Client: The target is a CPCC family cysteine-rich protein from Chitinophaga.

Target sequence: MKTRIPREDAEELLARQRLAQLSAAERKAIATTIGLADESNITEELDAVHYLRSQLLAVTNEYIEQKLSQHQQQPIEIDGAPLLYEPCCCCGYRTISRREQLEICPVCFWEDDGSCEPERFSEENAMTLDEGMRNFKEWGVFDLKYKVNVTEEPEQYLRK

Starting minibinder: QIPREVRPALRDFRRLLRRLLRRARRSSSPGSGNSRARQYNQRVQADLQYVGAMLQKLVQALQQKDYEEVLKILRRALRVLERQ

Predicted starting complex, target first:
């Protein structure tokens, strides 16, 4: 027996699930990250849900179904589709919503400067794309200092 | 310690982030089939995703007291967020 839900509801449900699973320290870090040092704790929770949901827009239905089904201990089926993003030039995963807008790939952390030319030096990333690609193959990230910032589950995104 | 340019840039960034979060709260309207509203909501959510990643870089640079990198990050983020 499968429970069917719209994609947008699945995104919010998983975001709320993730928020509930965070430690107190992780929740404080998110609250600080979204810039709300304030007295209104109620809006802080809603803002955290929106923030966490924003990270799921291009994530596959299969991944979200897996995470929701495991938590609710019942099969979940999603009606709808993820947003189809552009491939990151460094790692090939579809994580870039808008080309040449300096978006940062959650898989390899490469900042998209609009060029996929391997030999071109990227000022924003302080190396050539070739260097970033080689680093990704070796470390799972374009620059090792960002290793803790990338997802441990890149398969949640489509690949070229 | 903290260069004079950093605090105003942080203040401007926080203002834009709060505006973005308010827009995201409004975009949670259920059952909207309007394609223009859907595109707007998707853009707001994509901007939130970008801000999250940029904040991770910002925190790291602040911890390292690399204020040149902090200003570079903030200026990039402000450009991206103001393109709306």
């Amino acid at each position: 027996m499968k429970t069917r839900i719209p994609r947008e509801d699945a995104e919010e449900l998983l975001a709320r699930q993730r928020l509930a699973q965070l430690s107190a320290a992780e929740r404080k870090a998110i609250a600080t990250t979204i810039g709300l040092a304030d007295e209104s704790n109620i809006t802080e929770e809603l803002d955290a849900v929106h923030y966490l949901r924003s990270q799921l827009l291009a994530v596959t239905n299969e991944y979200i179904e897996q995470k929701l089904s495991q938590h609710q201990q019942q099969p979940i089926e999603i009606d709808g589709a993820p947003l189809l993003y552009e491939p990151c030039c460094c790692c090939g995963y579809r994580t870039i919503s808008r080309r040449e807008q300096l978006e940062i790939c959650p898989v390899c952390f490469w900042e998209d400067d609009g060029s996929c030319e391997p030999e071109r030096f990227s000022e924003e990333n302080a190396m050539t794309l070739d260097e970033g690609m080689r680093n990704f193959k070796e470390w799972g990230v374009f620059d090792l200092k960002y290793k803790v910032n990338v997802t441990e589950e890149p398969e949640q995104y489509l690949r070229k | 310690q903290i260069p004079r340019e950093v605090r105003p840039a942080l203040r401007d960034f926080r203002r834009l982030l709060r505006r973005l979060l308010r827009r995201a709260r409004r975009s949670s309207s259920p059952g909207s089939g309007n394609s223009r509203a859907r595109q707007y909501n998707q853009r707001v959510q994509a901007d939130l995703q970008y801000v999250g990643a940029m904040l991770q870089k910002l925190v790291q640079a602040l911890q390292q007291k690399d204020y040149e990198e902090v200003l570079k990050i903030l200026r990039r983020a402000l450009r991206v967020l103001e393109r709306q």

Consultant: The structures here are modeled rather than measured, so every effect on binding is a prediction.

Client: What does Q45L do? The binder's Gln45, in helix 2, rests against target Ser54 and Leu57.

Consultant: It is predicted to improve binding and becomes the working design. Leucine keeps both neighbors and adds target His50 and Arg53, so a nonpolar side chain probably fits this helical face more snugly.

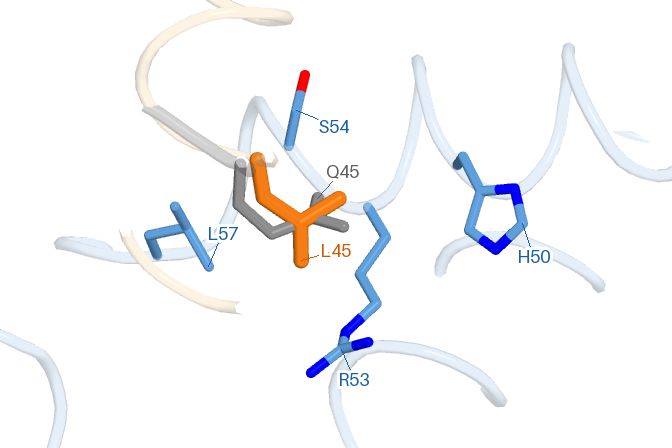
Q45L beside target His50, Arg53, Ser54 and Leu57, with the old side chain gray, the new one orange and target residues blue. These views use one predicted model apiece and draw its polar contacts as dashes; only those that persist from model to model count as bonds in the text.

Client: And L48W? Leu48, one turn along, touches target His50, Tyr51 and Ser54.

Consultant: Predicted affinity is lower, so leucine stays. Tryptophan reaches target Asp47 but leaves Ser54, suggesting the large ring sits differently in a space suited to leucine.

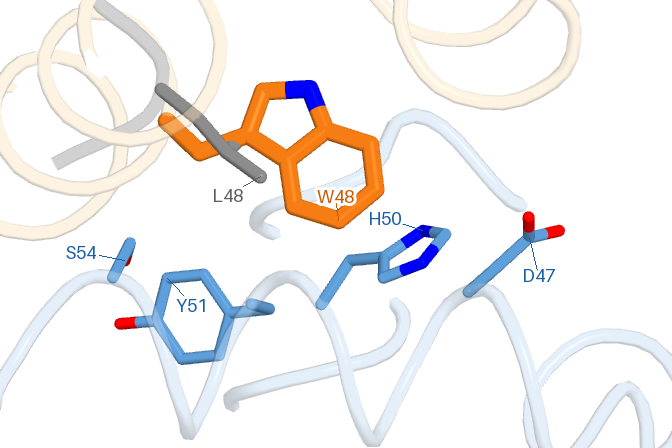
L48W with target Asp47, His50, Tyr51 and Ser54.

Client: Ala53 in helix 2 lies against target Ile104. What about A53D?

Consultant: That is a large predicted loss, and we keep alanine. No reliable bound arrangement emerges, so there are no contacts to read. Burying a charge against a hydrophobic side chain is a plausible cause.

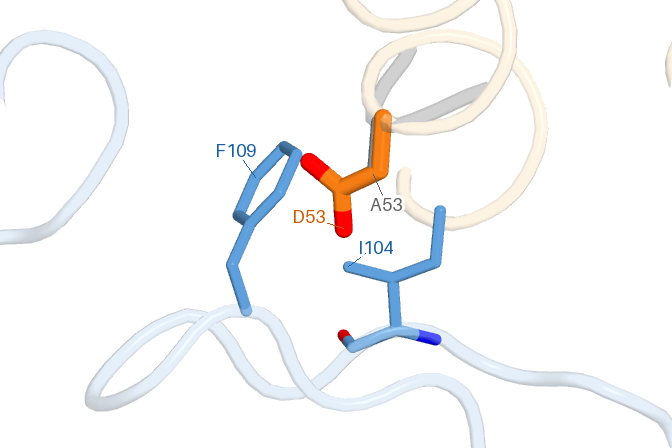
A53D with target Ile104 and Phe109.

Client: How does A53S fare against the same Ile104?

Consultant: It is predicted to impair binding, though less severely, and is dropped. Serine still touches the isoleucine, but its hydroxyl may give up water without finding a partner.

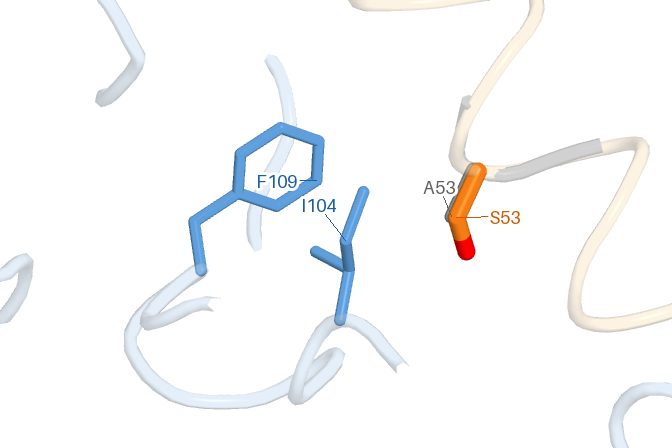
A53S with target Ile104 and Phe109.

Client: Gln42, also in helix 2, contacts target Leu83. What happens with Q42R?

Consultant: Predicted affinity holds about level, and glutamine remains. Arginine forms a salt bridge with target Glu11 but also approaches target Arg7 and Arg53, so attraction and repulsion may cancel.

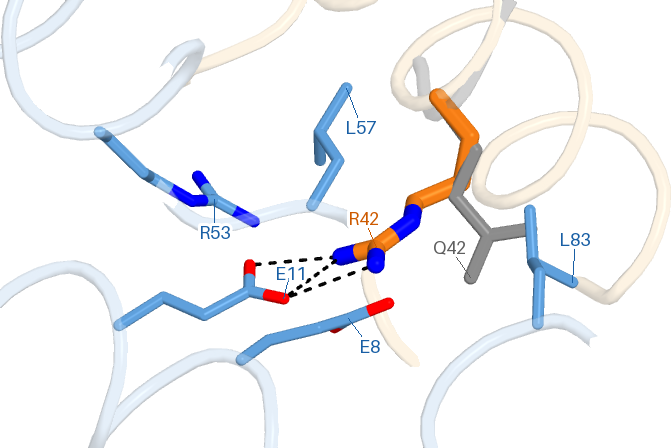
Q42R with target Glu8, Glu11, Arg53, Leu57 and Leu83.

Client: What about L17Q in helix 1, where leucine leans on target Ile34?

Consultant: This is a predicted gain, and it joins the working design. Glutamine still meets Ile34 and adds a hydrogen bond to the backbone of target Thr33. That bond, which leucine's side chain cannot make, likely explains the gain.

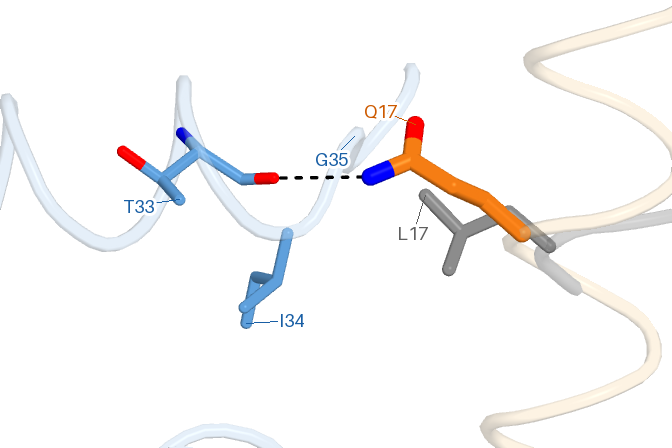
L17Q with target Thr33, Ile34 and Gly35.

Client: Gln56 in helix 2 touches target Phe109 and hydrogen-bonds to Asn149. Does Q56N matter?

Consultant: It is predicted to impair binding, so Gln56 stays. Asparagine still touches Asn149 but loses the bond and the Phe109 contact, apparently because it is one carbon too short.

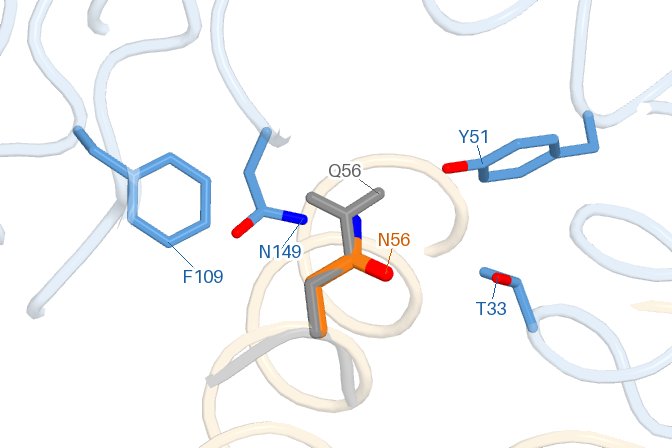
Q56N with target Thr33, Tyr51, Phe109 and Asn149.

Client: Consider G52Y+Q60R in helix 2. Gly52 only grazes target Thr33 and Tyr51, while Gln60 rests on Tyr146.

Consultant: Predicted binding is essentially unchanged, and neither change is kept. Tyr52 settles against target Thr33, Ile34 and Tyr51, and Arg60 adds a hydrogen bond to the Lys145 backbone. The binder's Gln17 loses its hydrogen bond, however, which may help offset the additions.

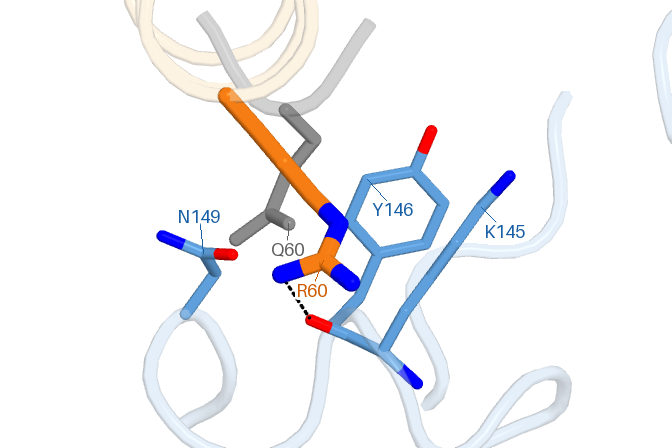
Q60R with target Lys145, Tyr146 and Asn149.

Client: In helix 3, Arg76 touches target Leu102 and Glu124 and forms a salt bridge with Glu111. What does R76Y do?

Consultant: Predicted affinity is far lower, so arginine stays. Tyrosine retains only the Leu102 contact, probably leaving the two glutamates short of a positive partner.

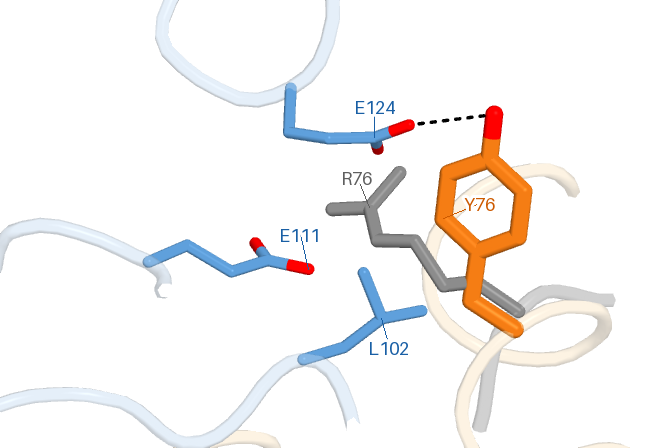
R76Y with target Leu102, Glu111 and Glu124.

Client: And Q64E? Gln64, in helix 2, has no lasting contact with the target.

Consultant: The prediction hardly moves, and the working design stands. Glutamate makes a salt bridge with target Lys145, but such a pair may add little if water competes for both charges.

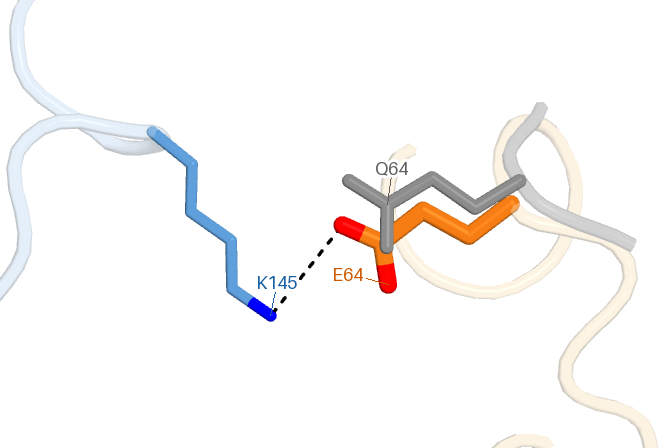
Q64E with target Lys145.

Client: Arg83 in helix 3 hydrogen-bonds to target Gln101. How about R83I?

Consultant: A predicted loss follows, and we retain arginine. Isoleucine finds no stable contact, presumably lacking both the reach and the polar tip.

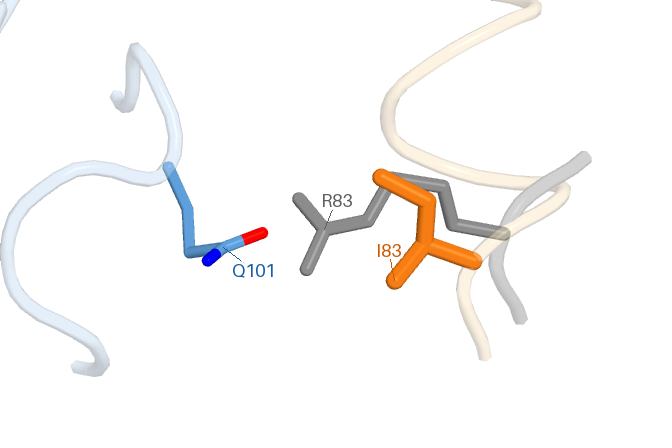
R83I with target Gln101.

Client: What of R38N? Arg38, in helix 2, forms a salt bridge with target Glu8.

Consultant: It is predicted to impair binding and is set aside. The shorter, neutral asparagine makes no lasting contact, and the binder's Ala24, Leu45 and Gln49 each lose one. The bridge may help seat this part of the binder.

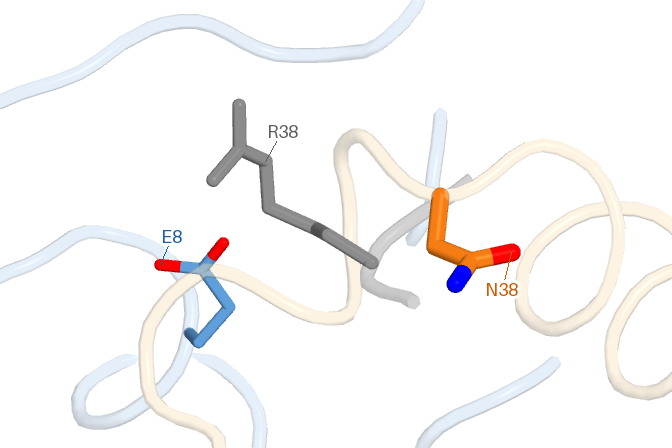
R38N with target Glu8.

Client: Take Y50Q+K57R in helix 2. Tyr50 lies on target Leu102 and Glu103. Lys57 touches target Ile104, Phe109 and Tyr146 and pairs with Glu111.

Consultant: Together they are predicted to improve binding, and both enter the working design. Gln50 leaves Leu102 but hydrogen-bonds to the Ile104 backbone. Arg57 keeps lysine's partners, reaches target Phe142, and hydrogen-bonds to Asn125 and the backbones of Phe109 and Glu124. Arginine's broad tip can donate bonds in several directions, which plausibly helps, but neither change can be credited alone.

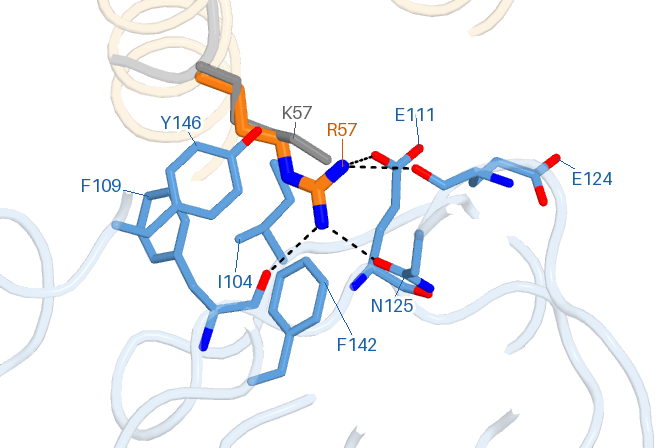
K57R with target Ile104, Phe109, Glu111, Glu124, Asn125, Phe142 and Tyr146.

Client: What does G52A do, given glycine's faint contact with target Thr33 and Tyr51?

Consultant: Predicted affinity is about the same, so glycine remains. The methyl group meets Tyr51, seemingly adding too little to matter.

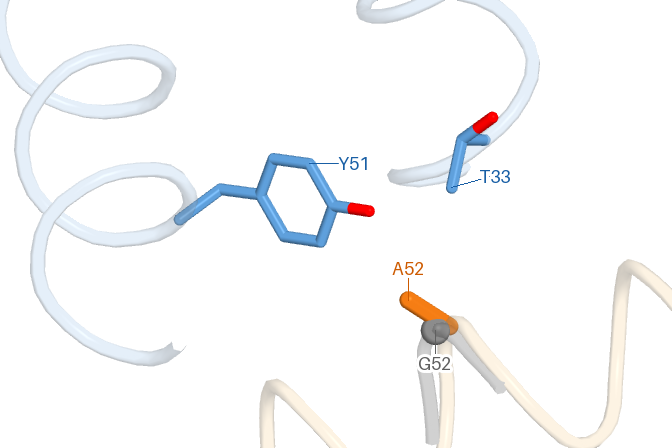
G52A with target Thr33 and Tyr51.

Client: And A46I+A53K? Ala46, in helix 2, just brushes target Leu57, Tyr85 and Ser97, and Ala53 sits on Ile104.

Consultant: The pair gives a predicted loss and is not adopted. Ile46 contacts target Leu83 and Ser97, while Lys53 spreads across Ile104, Pro106 and Phe109. A charge on that hydrophobic patch is a likely culprit, consistent with the aspartate and serine results, though this variant cannot separate the two changes.

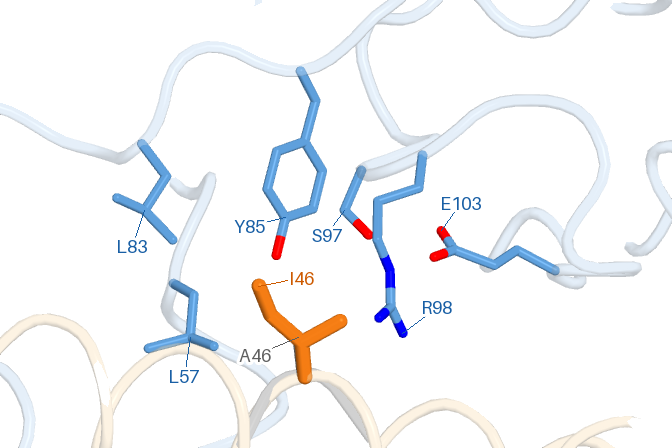
A46I with target Leu57, Leu83, Tyr85, Ser97, Arg98 and Glu103.

Client: Leu48 now rests on target His50 and Tyr51. What about L48A?

Consultant: Predicted affinity is lower, and leucine stays. Alanine scarcely reaches Tyr51. Taken with the tryptophan result, this suggests the site favors a medium-sized hydrophobic side chain.

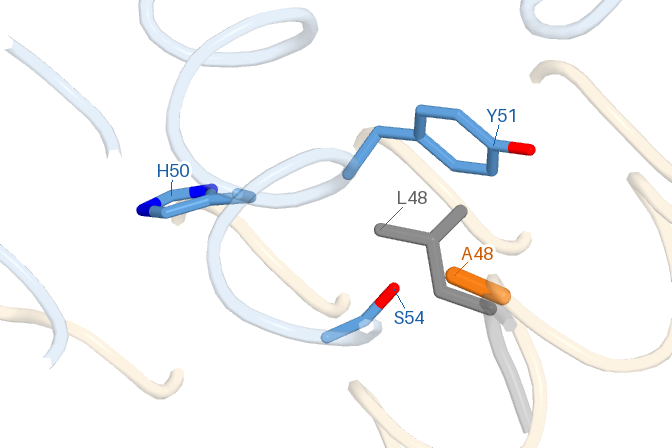
L48A with target His50, Tyr51 and Ser54.

Client: How does R76K fare, where arginine touches target Leu102 and Glu124 and pairs with Glu111?

Consultant: There is no clear predicted difference, so we stay with arginine. Lysine keeps Leu102 and forms salt bridges with both glutamates. Set beside tyrosine, this points to a long, positive side chain as what matters.

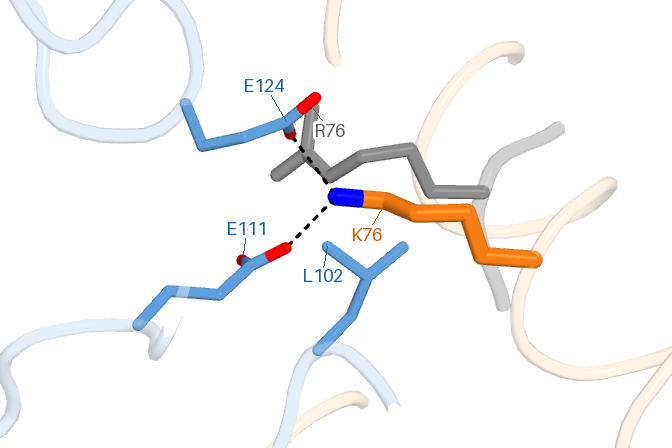
R76K with target Leu102, Glu111 and Glu124.

Client: What about A46I+L55Q? Ala46 is barely within reach of target Leu57, Tyr85 and Ser97, and Leu55, in the same helix, touches Thr33.

Consultant: Predicted binding stays much the same, and neither is carried forward. Ile46 contacts target Leu57, Leu83 and Ser97, and Gln55 still touches Thr33. Unless their effects cancel, both positions are tolerant, which adds to the suspicion that Lys53 caused the earlier loss.

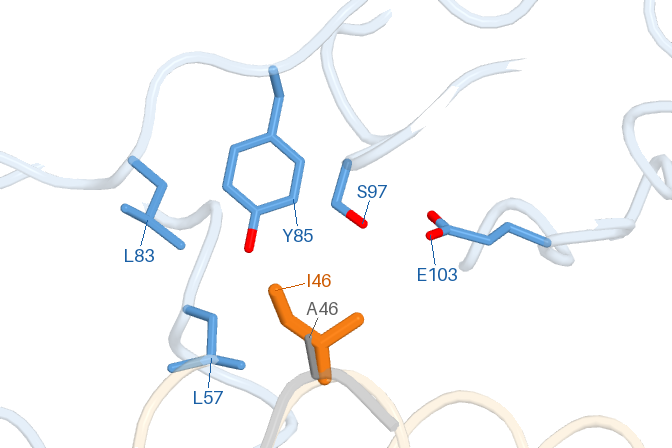
A46I with target Leu57, Leu83, Tyr85, Ser97 and Glu103.

Client: Which design is best overall?

Consultant: The one carrying L17Q+Q45L+Y50Q+K57R. Its predicted affinity is far higher than the starting binder's, and its interface is modeled with confidence.

Final sequence: QIPREVRPALRDFRRLQRRLLRRARRSSSPGSGNSRARQYNQRVLADLQQVGAMLQRLVQALQQKDYEEVLKILRRALRVLERQ

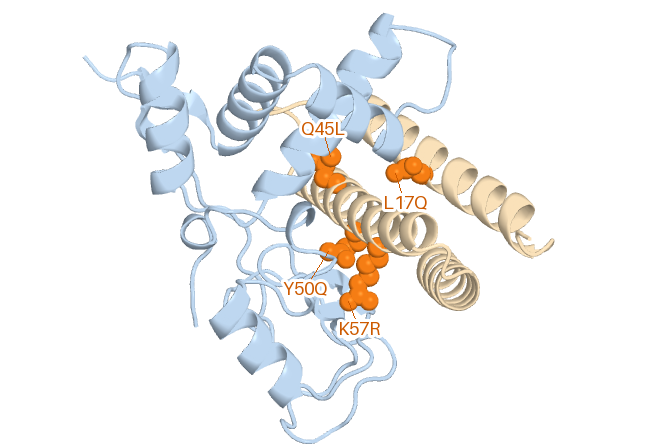
The final complex, with the target pale blue, the binder pale orange and side chains that differ from the start as orange spheres.

Client: What does this target want from a binder?

Consultant: The predictions favor an interface carried mainly by helix 2. Leucines at binder positions 45 and 48 cover the target helix around His50, and a small nonpolar residue at 53 meets target Ile104. Long, positive side chains serve the target's acidic spots: Arg38 for Glu8, and Arg57 with arginine or lysine at 76 for Glu111 and Glu124.

They also favor polar side chains with enough reach: Gln17 to the target's Thr33 backbone, Gln56 to Asn149, and Gln50, assessed only together with Arg57, to the Ile104 backbone. Arginine is preferred to isoleucine at 83, although its bond to target Gln101 is not evident in the final model.

The predictions argue against polar or charged residues at 53, a much larger or smaller side chain at 48, a shorter one at 56, and removing the positive charge at 38 or 76. New contacts from binder positions 42, 46, 52, 60 and 64 bring no predicted gain in these variants, so touching more of the target is not enough by itself.